Substitutions in a minibinder against the toxin RelE

The target was the addiction module toxin RelE from Gammaproteobacteria.

Target sequence: MNICLDHNRHLRKFFHQYAEHEAAIMNDLHERLPTLLTLHNGKIKSVPHGMYQKHRVLEYKIVVAADTAFRVAFTVADNTITVFFISDVLIKAHFCKLLAKTALLD

Starting minibinder sequence: SVIERMPERDKNRVFRAYLFLLRKRRRGELKLSPENLKIAEEIFEKWKDYFGDIDENDDDPPEFKKMSDDEIAKDMVKIIRAYEQ

This is the structural model for those sequences.
Amino acid sequence: MNICLDHNRHLRKFFHQYAEHEAAIMNDLHERLPTLLTLHNGKIKSVPHGMYQKHRVLEYKIVVAADTAFRVAFTVADNTITVFFISDVLIKAHFCKLLAKTALLD
Amino acid sequence: SVIERMPERDKNRVFRAYLFLLRKRRRGELKLSPENLKIAEEIFEKWKDYFGDIDENDDDPPEFKKMSDDEIAKDMVKIIRAYEQ
Repeated sequence: MNICLDHNRHLRKFFHQYAEHEAAIMNDLHERLPTLLTLHNGKIKSVPHGMYQKHRVLEYKIVVAADTAFRVAFTVADNTITVFFISDVLIKAHFCKLLAKTALLD
Repeated sequence: SVIERMPERDKNRVFRAYLFLLRKRRRGELKLSPENLKIAEEIFEKWKDYFGDIDENDDDPPEFKKMSDDEIAKDMVKIIRAYEQ
């Protein structure tokens, strides 16, 4: 599967803020996320009612260190995983509310 | 409310401890002193609508691997009480 990070201000701001974790995040996206999509072990969740560019929004967590983790919003289409939003907000209801406020979703 | 006054780092720490202890309770594995159990049960009830549904498939936070359930509960309570003023 191909990994694509969309270009938008939210994702750009996130990586500016968390530059020290970018390598670990990119490694998880490339090495772990495709495996999770095939395992169906419940670590990939939907964002209720979330659509991005006409595809259902999925999310999962990346743990980069003790006490440091992020939630990642993405879609899957045409053998491509498109990542478009990442946040340090871990409470799922708050993450979904934050994402809804970004104007990224359909 | 207490949660709205927390920085995101502290919200996340409380959230992770809450879910960890709640999963252990559901599995019949929770090992708390009577005092900490009473406090934890009050927190489970008070904050259930705020934290949402339990995630049965979530991995345990790595920072808790070397902590007892009592230590995790005390940490969670300490953070909450710092913002109850």

All structures and binding changes described here were computed predictions, not measurements.

In round 1, R16H was predicted to stabilize the complex greatly. Arg16, in the binder's first helix, had only grazed the target, whereas histidine hydrogen-bonded to target Lys61 and the backbone of target Ala66. Nearby, binder Arg13 gained a backbone hydrogen bond to the same alanine. A compact, largely neutral ring probably suited this site beside a lysine better than a long cation did. The variant became the working design.

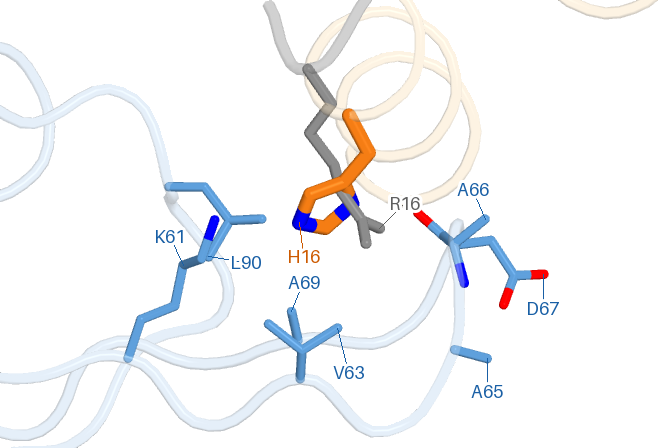
R16H, with the old side chain in gray, the new one in orange and target residues, including Lys61 and Ala66, in blue. Dashes in these pictures mark polar contacts in a single prediction; the text counts only contacts that most of the models share.

In round 2, R9K/D58P had no appreciable effect on predicted binding and was not kept. Lys9 in the binder's first helix lay against target Asp67, as arginine had, and added a salt bridge. Proline in the binder's loop gave up the Asp58 salt bridge to target Lys61, which also lost its hydrogen bond to binder His16. The gains and losses may have offset each other.

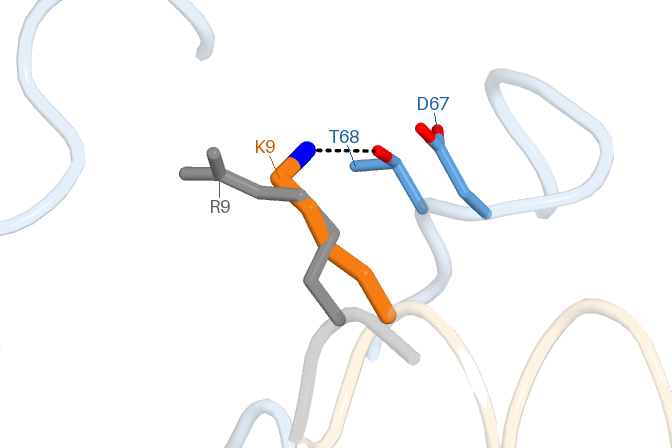
R9K beside target Asp67 and Thr68.

In round 3, the N12Y/F15L variant showed much poorer predicted binding and was set aside. In the first helix, tyrosine preserved the contacts of binder Asn12, but leucine reached only target Leu90, where binder Phe15 had also covered Ile91. Binder Phe51 lost its contact with that isoleucine too. Thinner packing over this hydrophobic patch was a plausible cause, although the substitutions were not tested separately.

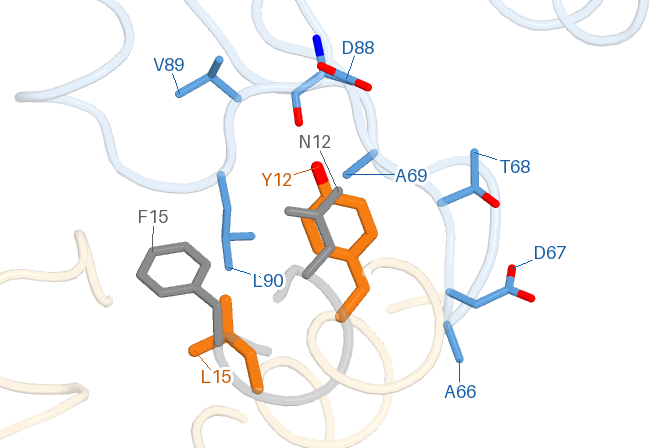
N12Y/F15L with target residues including Asp67, Asp88 and Leu90.

In round 4, D58R destabilized the modelled complex and was not carried forward. Arginine in the binder's loop exchanged the salt bridge to target Lys61 for one to target Glu59 and bonded to the backbone of target Lys43, but it also brought positive charge close to target Arg71. Since proline had been tolerated here alongside R9K, repulsion seemed a likelier explanation than loss of the aspartate alone.

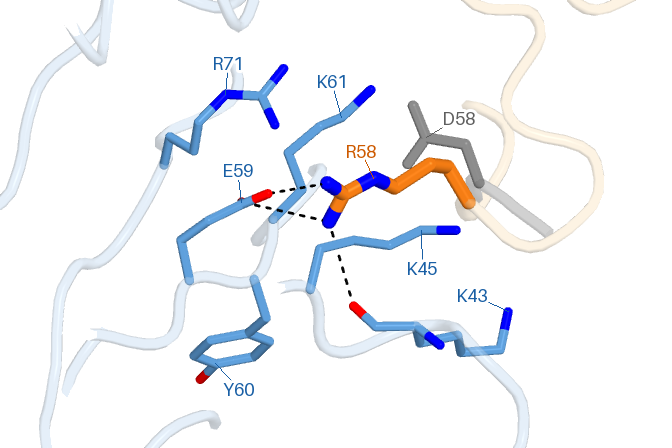
D58R among target Lys43, Glu59, Lys61 and Arg71.

In round 5, N12L/E63I sharply weakened predicted binding, and the working design was retained. Binder Leu12 spread over target Asp67, Thr68, Ala69 and Leu90 but lacked the asparagine's hydrogen bond to the backbone of target Asp88. In the binder's third helix, Glu63 had rested on target Ala65 and Ala66 and bonded to the latter's backbone, which isoleucine scarcely approached. Both substitutions removed a polar partner for the target backbone, so either could have contributed.

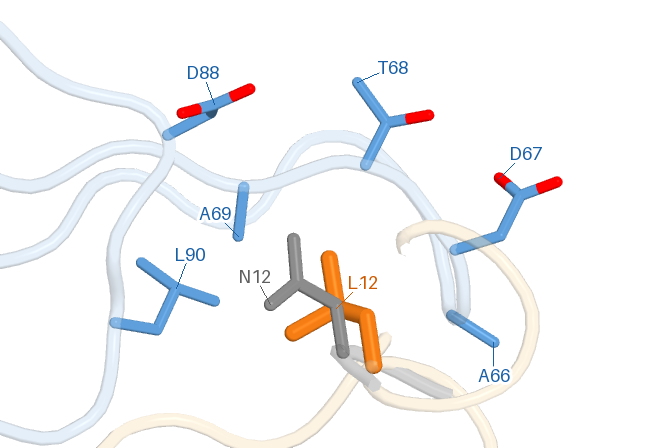
N12L with target Asp67, Thr68, Ala69, Asp88 and Leu90.

In round 6, the D60P/F64W variant showed much poorer computed binding and was dropped. Asp60 in the binder's loop had only brushed target Val63, and proline made no lasting contact. Tryptophan in the third helix lay against target Ala66, as phenylalanine had. These modest changes did not explain so large a loss, though a stiffer loop or a bulkier ring might have strained the binder.

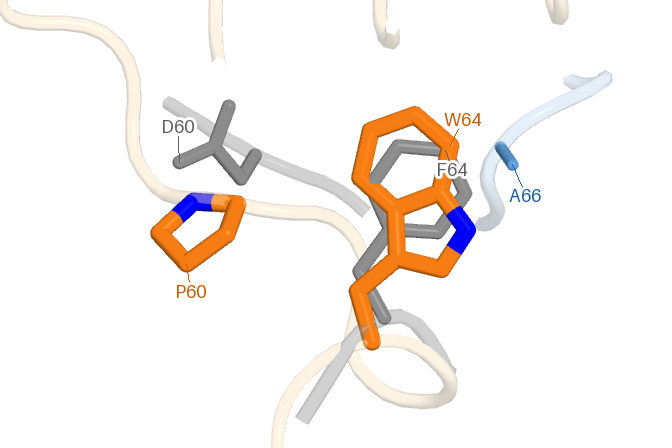
D60P/F64W with target Ala66.

In round 7, H16A/N57D was predicted to destabilize the complex and was not adopted. Aspartate reproduced the contacts of binder Asn57 in the loop, with packing against target Gly42 and a backbone hydrogen bond to target Lys43. Alanine could not form the histidine's bonds to target Lys61 and Ala66, and the backbone bond from binder Arg13 also disappeared. The contacts pointed to position 16, although the pair did not isolate it.

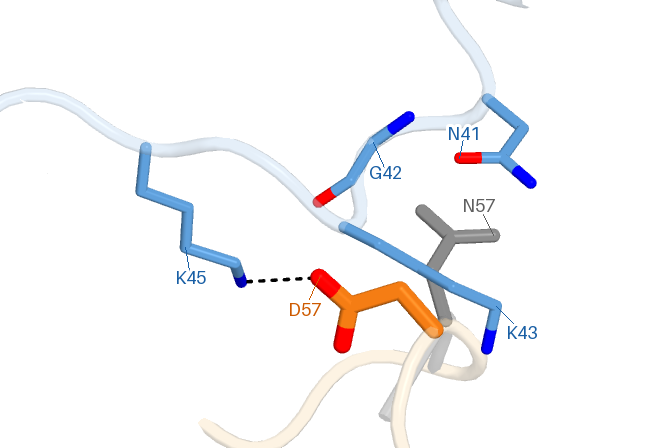
N57D beside target Asn41, Gly42, Lys43 and Lys45.

In round 8, F64L weakened predicted binding and was rejected. Phe64 in the binder's third helix had touched target Ala66, whereas leucine had no persistent partner, and binder Pro62 came away from target Val64. The phenyl ring may have been a good size for positioning this helix, consistent with the poor result for the pair containing tryptophan.

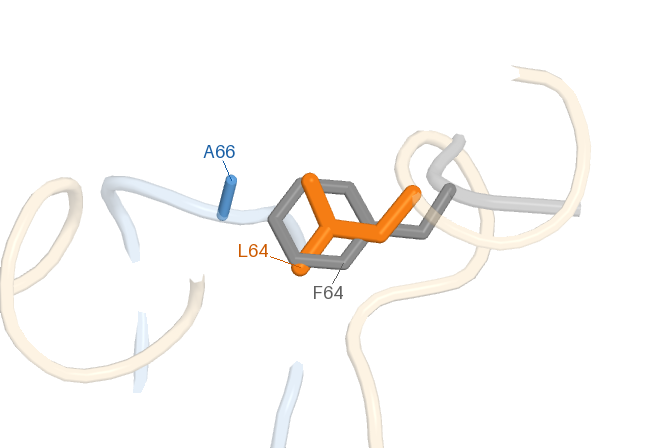
F64L near target Ala66.

In round 9, the H16F/F51N variant showed far poorer predicted binding and was discarded. Phenylalanine at binder position 16 packed against target Val63, Ala66 and Ala69 but offered none of the histidine's hydrogen bonds. In the second helix, asparagine lost the contact that binder Phe51 had made with target Ile91. A polar anchor and a hydrophobic contact were thus removed together, and their separate costs remained unknown.

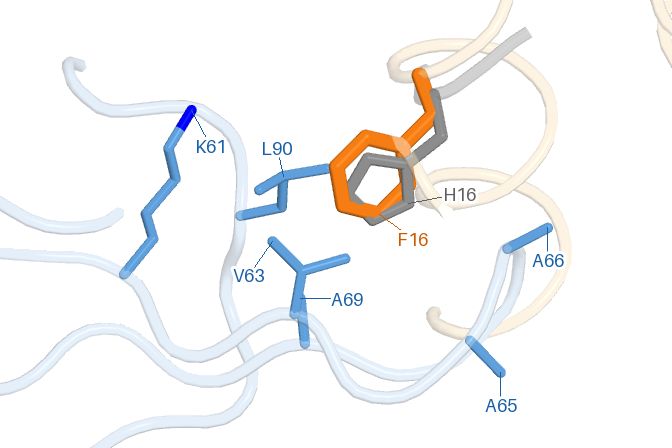
H16F with target residues including Lys61, Val63, Ala66 and Ala69.

In round 10, E8Q/F15Y stabilized the modelled complex. Glu8 in the binder's first helix had lain against target Asp88 and Val89, and glutamine instead hydrogen-bonded to the aspartate's backbone while still packing against it. Binder Tyr15 preserved the aromatic contact with target Leu90 and Ile91. Removing a negative charge beside an acidic residue may have helped, but neither substitution could be credited alone. Both joined R16H in the working design.

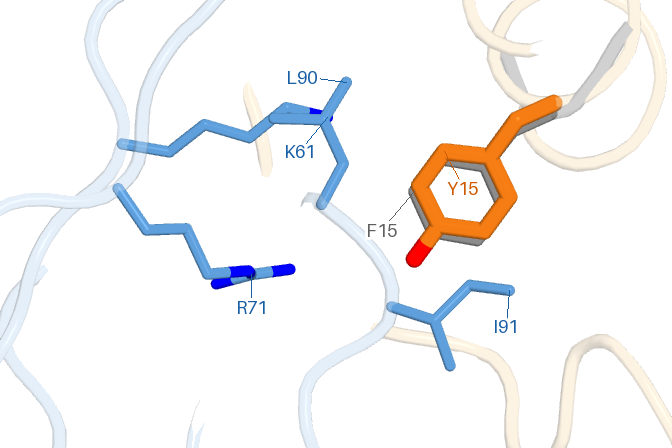
F15Y with target Lys61, Arg71, Leu90 and Ile91.

In round 11, L19S/R23K improved predicted binding. Both positions lay in the binder's first helix, where Leu19 had only skimmed target Lys61, and Arg23 and both replacements made no sustained contact. Elsewhere, binder Tyr15 gained a hydrogen bond to target Arg71, binder His16 settled against target Ala66, and the backbone of binder Asp59 bonded to target Lys61. The benefit therefore appeared indirect, perhaps arising from a small shift in how the helix sat. Both substitutions entered the working design.

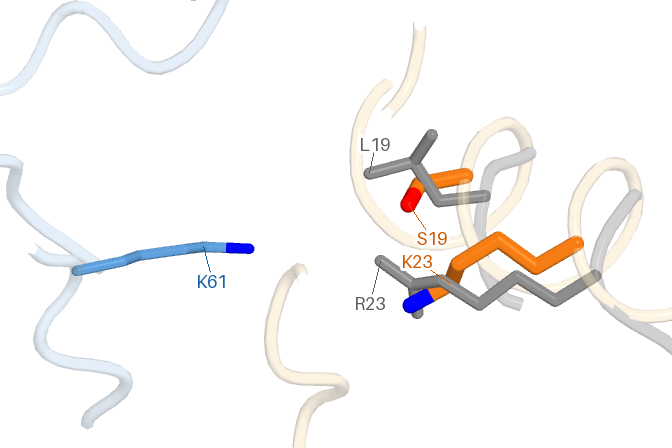
L19S/R23K with target Lys61.

In round 12, the E63K variant showed poorer computed binding and was not kept. Lysine in the third helix formed a salt bridge with target Asp67 but lost the glutamate's packing against target Ala65 and its hydrogen bond to the backbone of target Ala66. A carboxylate can accept a bond from a backbone amide and lysine cannot, so that interaction may have been worth more than the new charge pair.

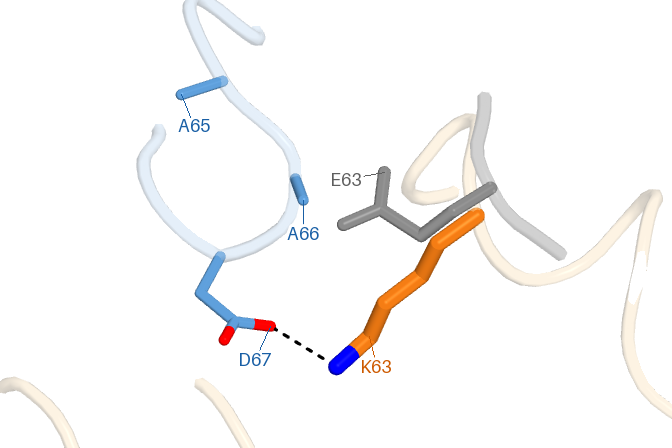
E63K beside target Ala65, Ala66 and Asp67.

In round 13, N12V/R13Y left the predicted stability of the complex about the same, and the working design stood. Valine gave up the hydrogen bond from binder Asn12 to the backbone of target Asp67 but added packing against target Thr68. Binder Tyr13 stayed against target Ala66 without the arginine's backbone bond. These first-helix hydrogen bonds appeared dispensable in this combination, possibly because new packing compensated for them.

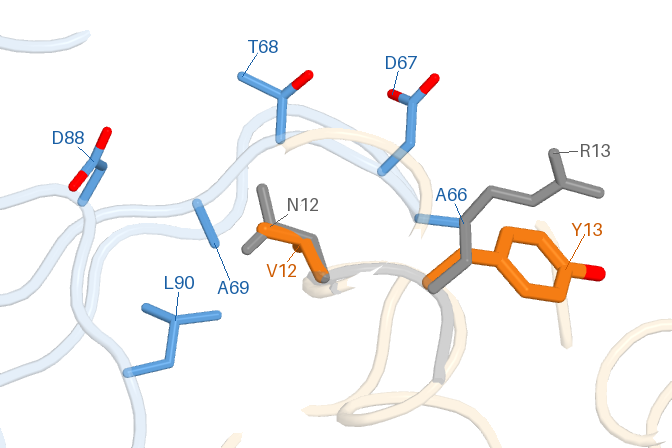
N12V/R13Y with target residues including Ala66, Asp67, Thr68 and Leu90.

In round 14, R9Y had essentially no effect on predicted binding and was not adopted. Tyrosine lay against target Asp67 just as arginine had, and no other contacts changed. Together with the lysine variant, this suggested that binder position 9 did not depend on a particular charge or shape.

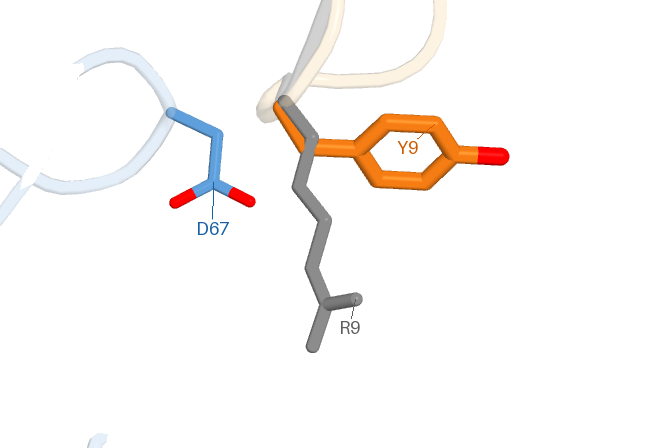
R9Y beside target Asp67.

In round 15, the N57H variant showed roughly unchanged predicted binding and was not carried forward. Histidine in the binder's loop kept the packing against target Gly42 and the backbone hydrogen bond to target Lys43, and added a bond to the backbone of target Asn41. Because this position held the lysine through its own main chain, the identity of its side chain probably mattered little.

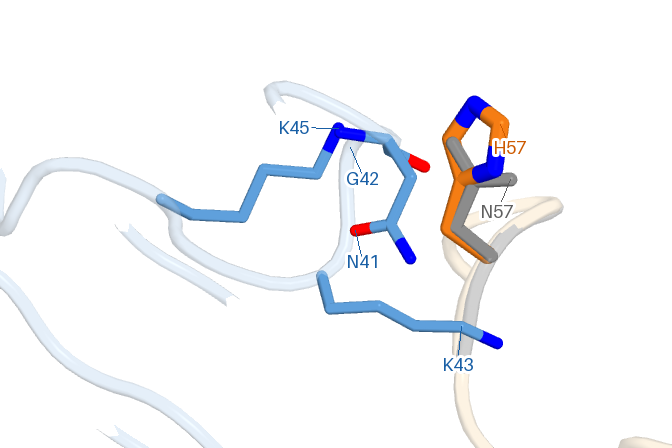
N57H with target Asn41, Gly42, Lys43 and Lys45.

In round 16, Y15W/D55T was predicted to destabilize the complex and was set aside. Tryptophan rested on target Lys61, abandoning the tyrosine's contacts with target Leu90 and Ile91 and its hydrogen bond to target Arg71. Threonine in the loop still touched target Lys45 but could not form the salt bridge, which passed to binder Asp58. Either the displaced ring or the lost charge could have accounted for the decline.

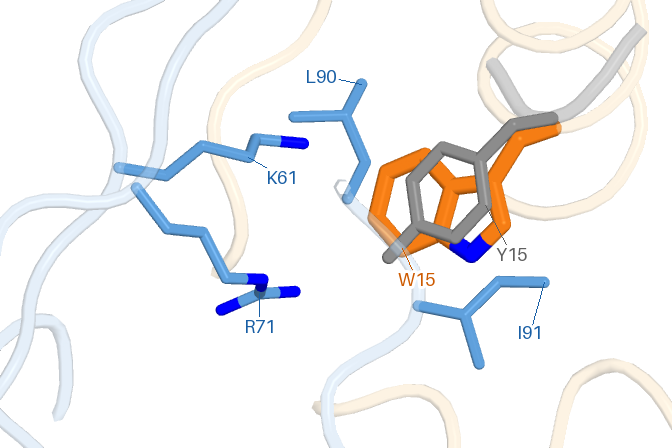
Y15W among target Lys61, Arg71, Leu90 and Ile91.

In round 17, E63W greatly weakened computed binding and was rejected. Tryptophan covered target Val63, Ala65 and Ala66 but lost the glutamate's hydrogen bond to the Ala66 backbone. Binder Arg13 also lost its packing and backbone bond to that alanine. As with isoleucine and lysine, the missing acceptor was a likely factor, and the large ring may additionally have crowded the neighbouring first helix.

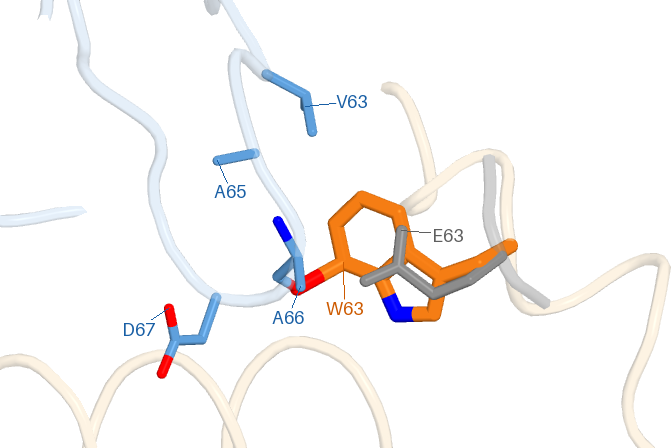
E63W with target Val63, Ala65, Ala66 and Asp67.

The best design of the series was the working design from round 11, carrying E8Q/F15Y/R16H/L19S/R23K. It was predicted to bind far better than the starting design, and its interface was modelled with confidence.

Final minibinder sequence: SVIERMPQRDKNRVYHAYSFLLKKRRRGELKLSPENLKIAEEIFEKWKDYFGDIDENDDDPPEFKKMSDDEIAKDMVKIIRAYEQ

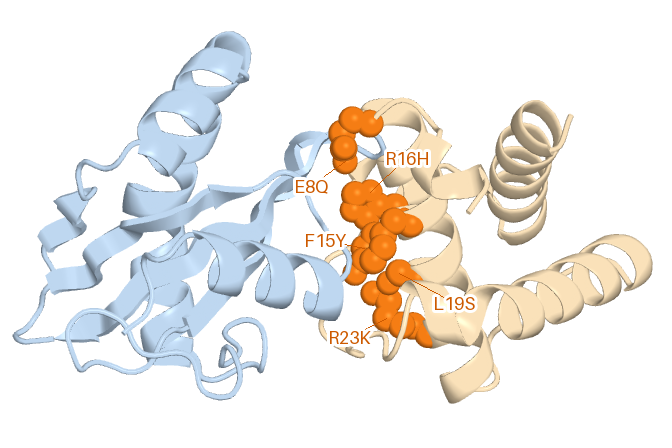
The whole final complex, with the target in pale blue, the binder in pale orange and the side chains that differ from the start as orange spheres.

Overall, the predictions favored a binder that met the target backbone at Ala66 with well-placed polar side chains, namely histidine at binder position 16 and glutamate at 63. Single substitutions supported both choices. The target's Leu90 and Ile91 patch was best served by tyrosine or phenylalanine at binder position 15 and phenylalanine at 51, with a neutral glutamine at 8 beside target Asp88, although that evidence came from paired substitutions. Phenylalanine was preferred at binder position 64, and the binder's Ser19 and Lys23 pair seemed to help indirectly. In the loop, acidic binder residues 55, 58 and 59 complemented a basic target surface that included Lys43, Lys45, Lys61 and Arg71.

Binder positions 9 and 57 tolerated change, as did 12 and 13 in one combination. The predictions disfavored positive charge at binder positions 16, 58 and 63, bulky hydrophobic residues at 63, leucine at 64, and variants that withdrew aromatic packing from target Ile91. An added salt bridge or a broader contact did not by itself improve predicted binding.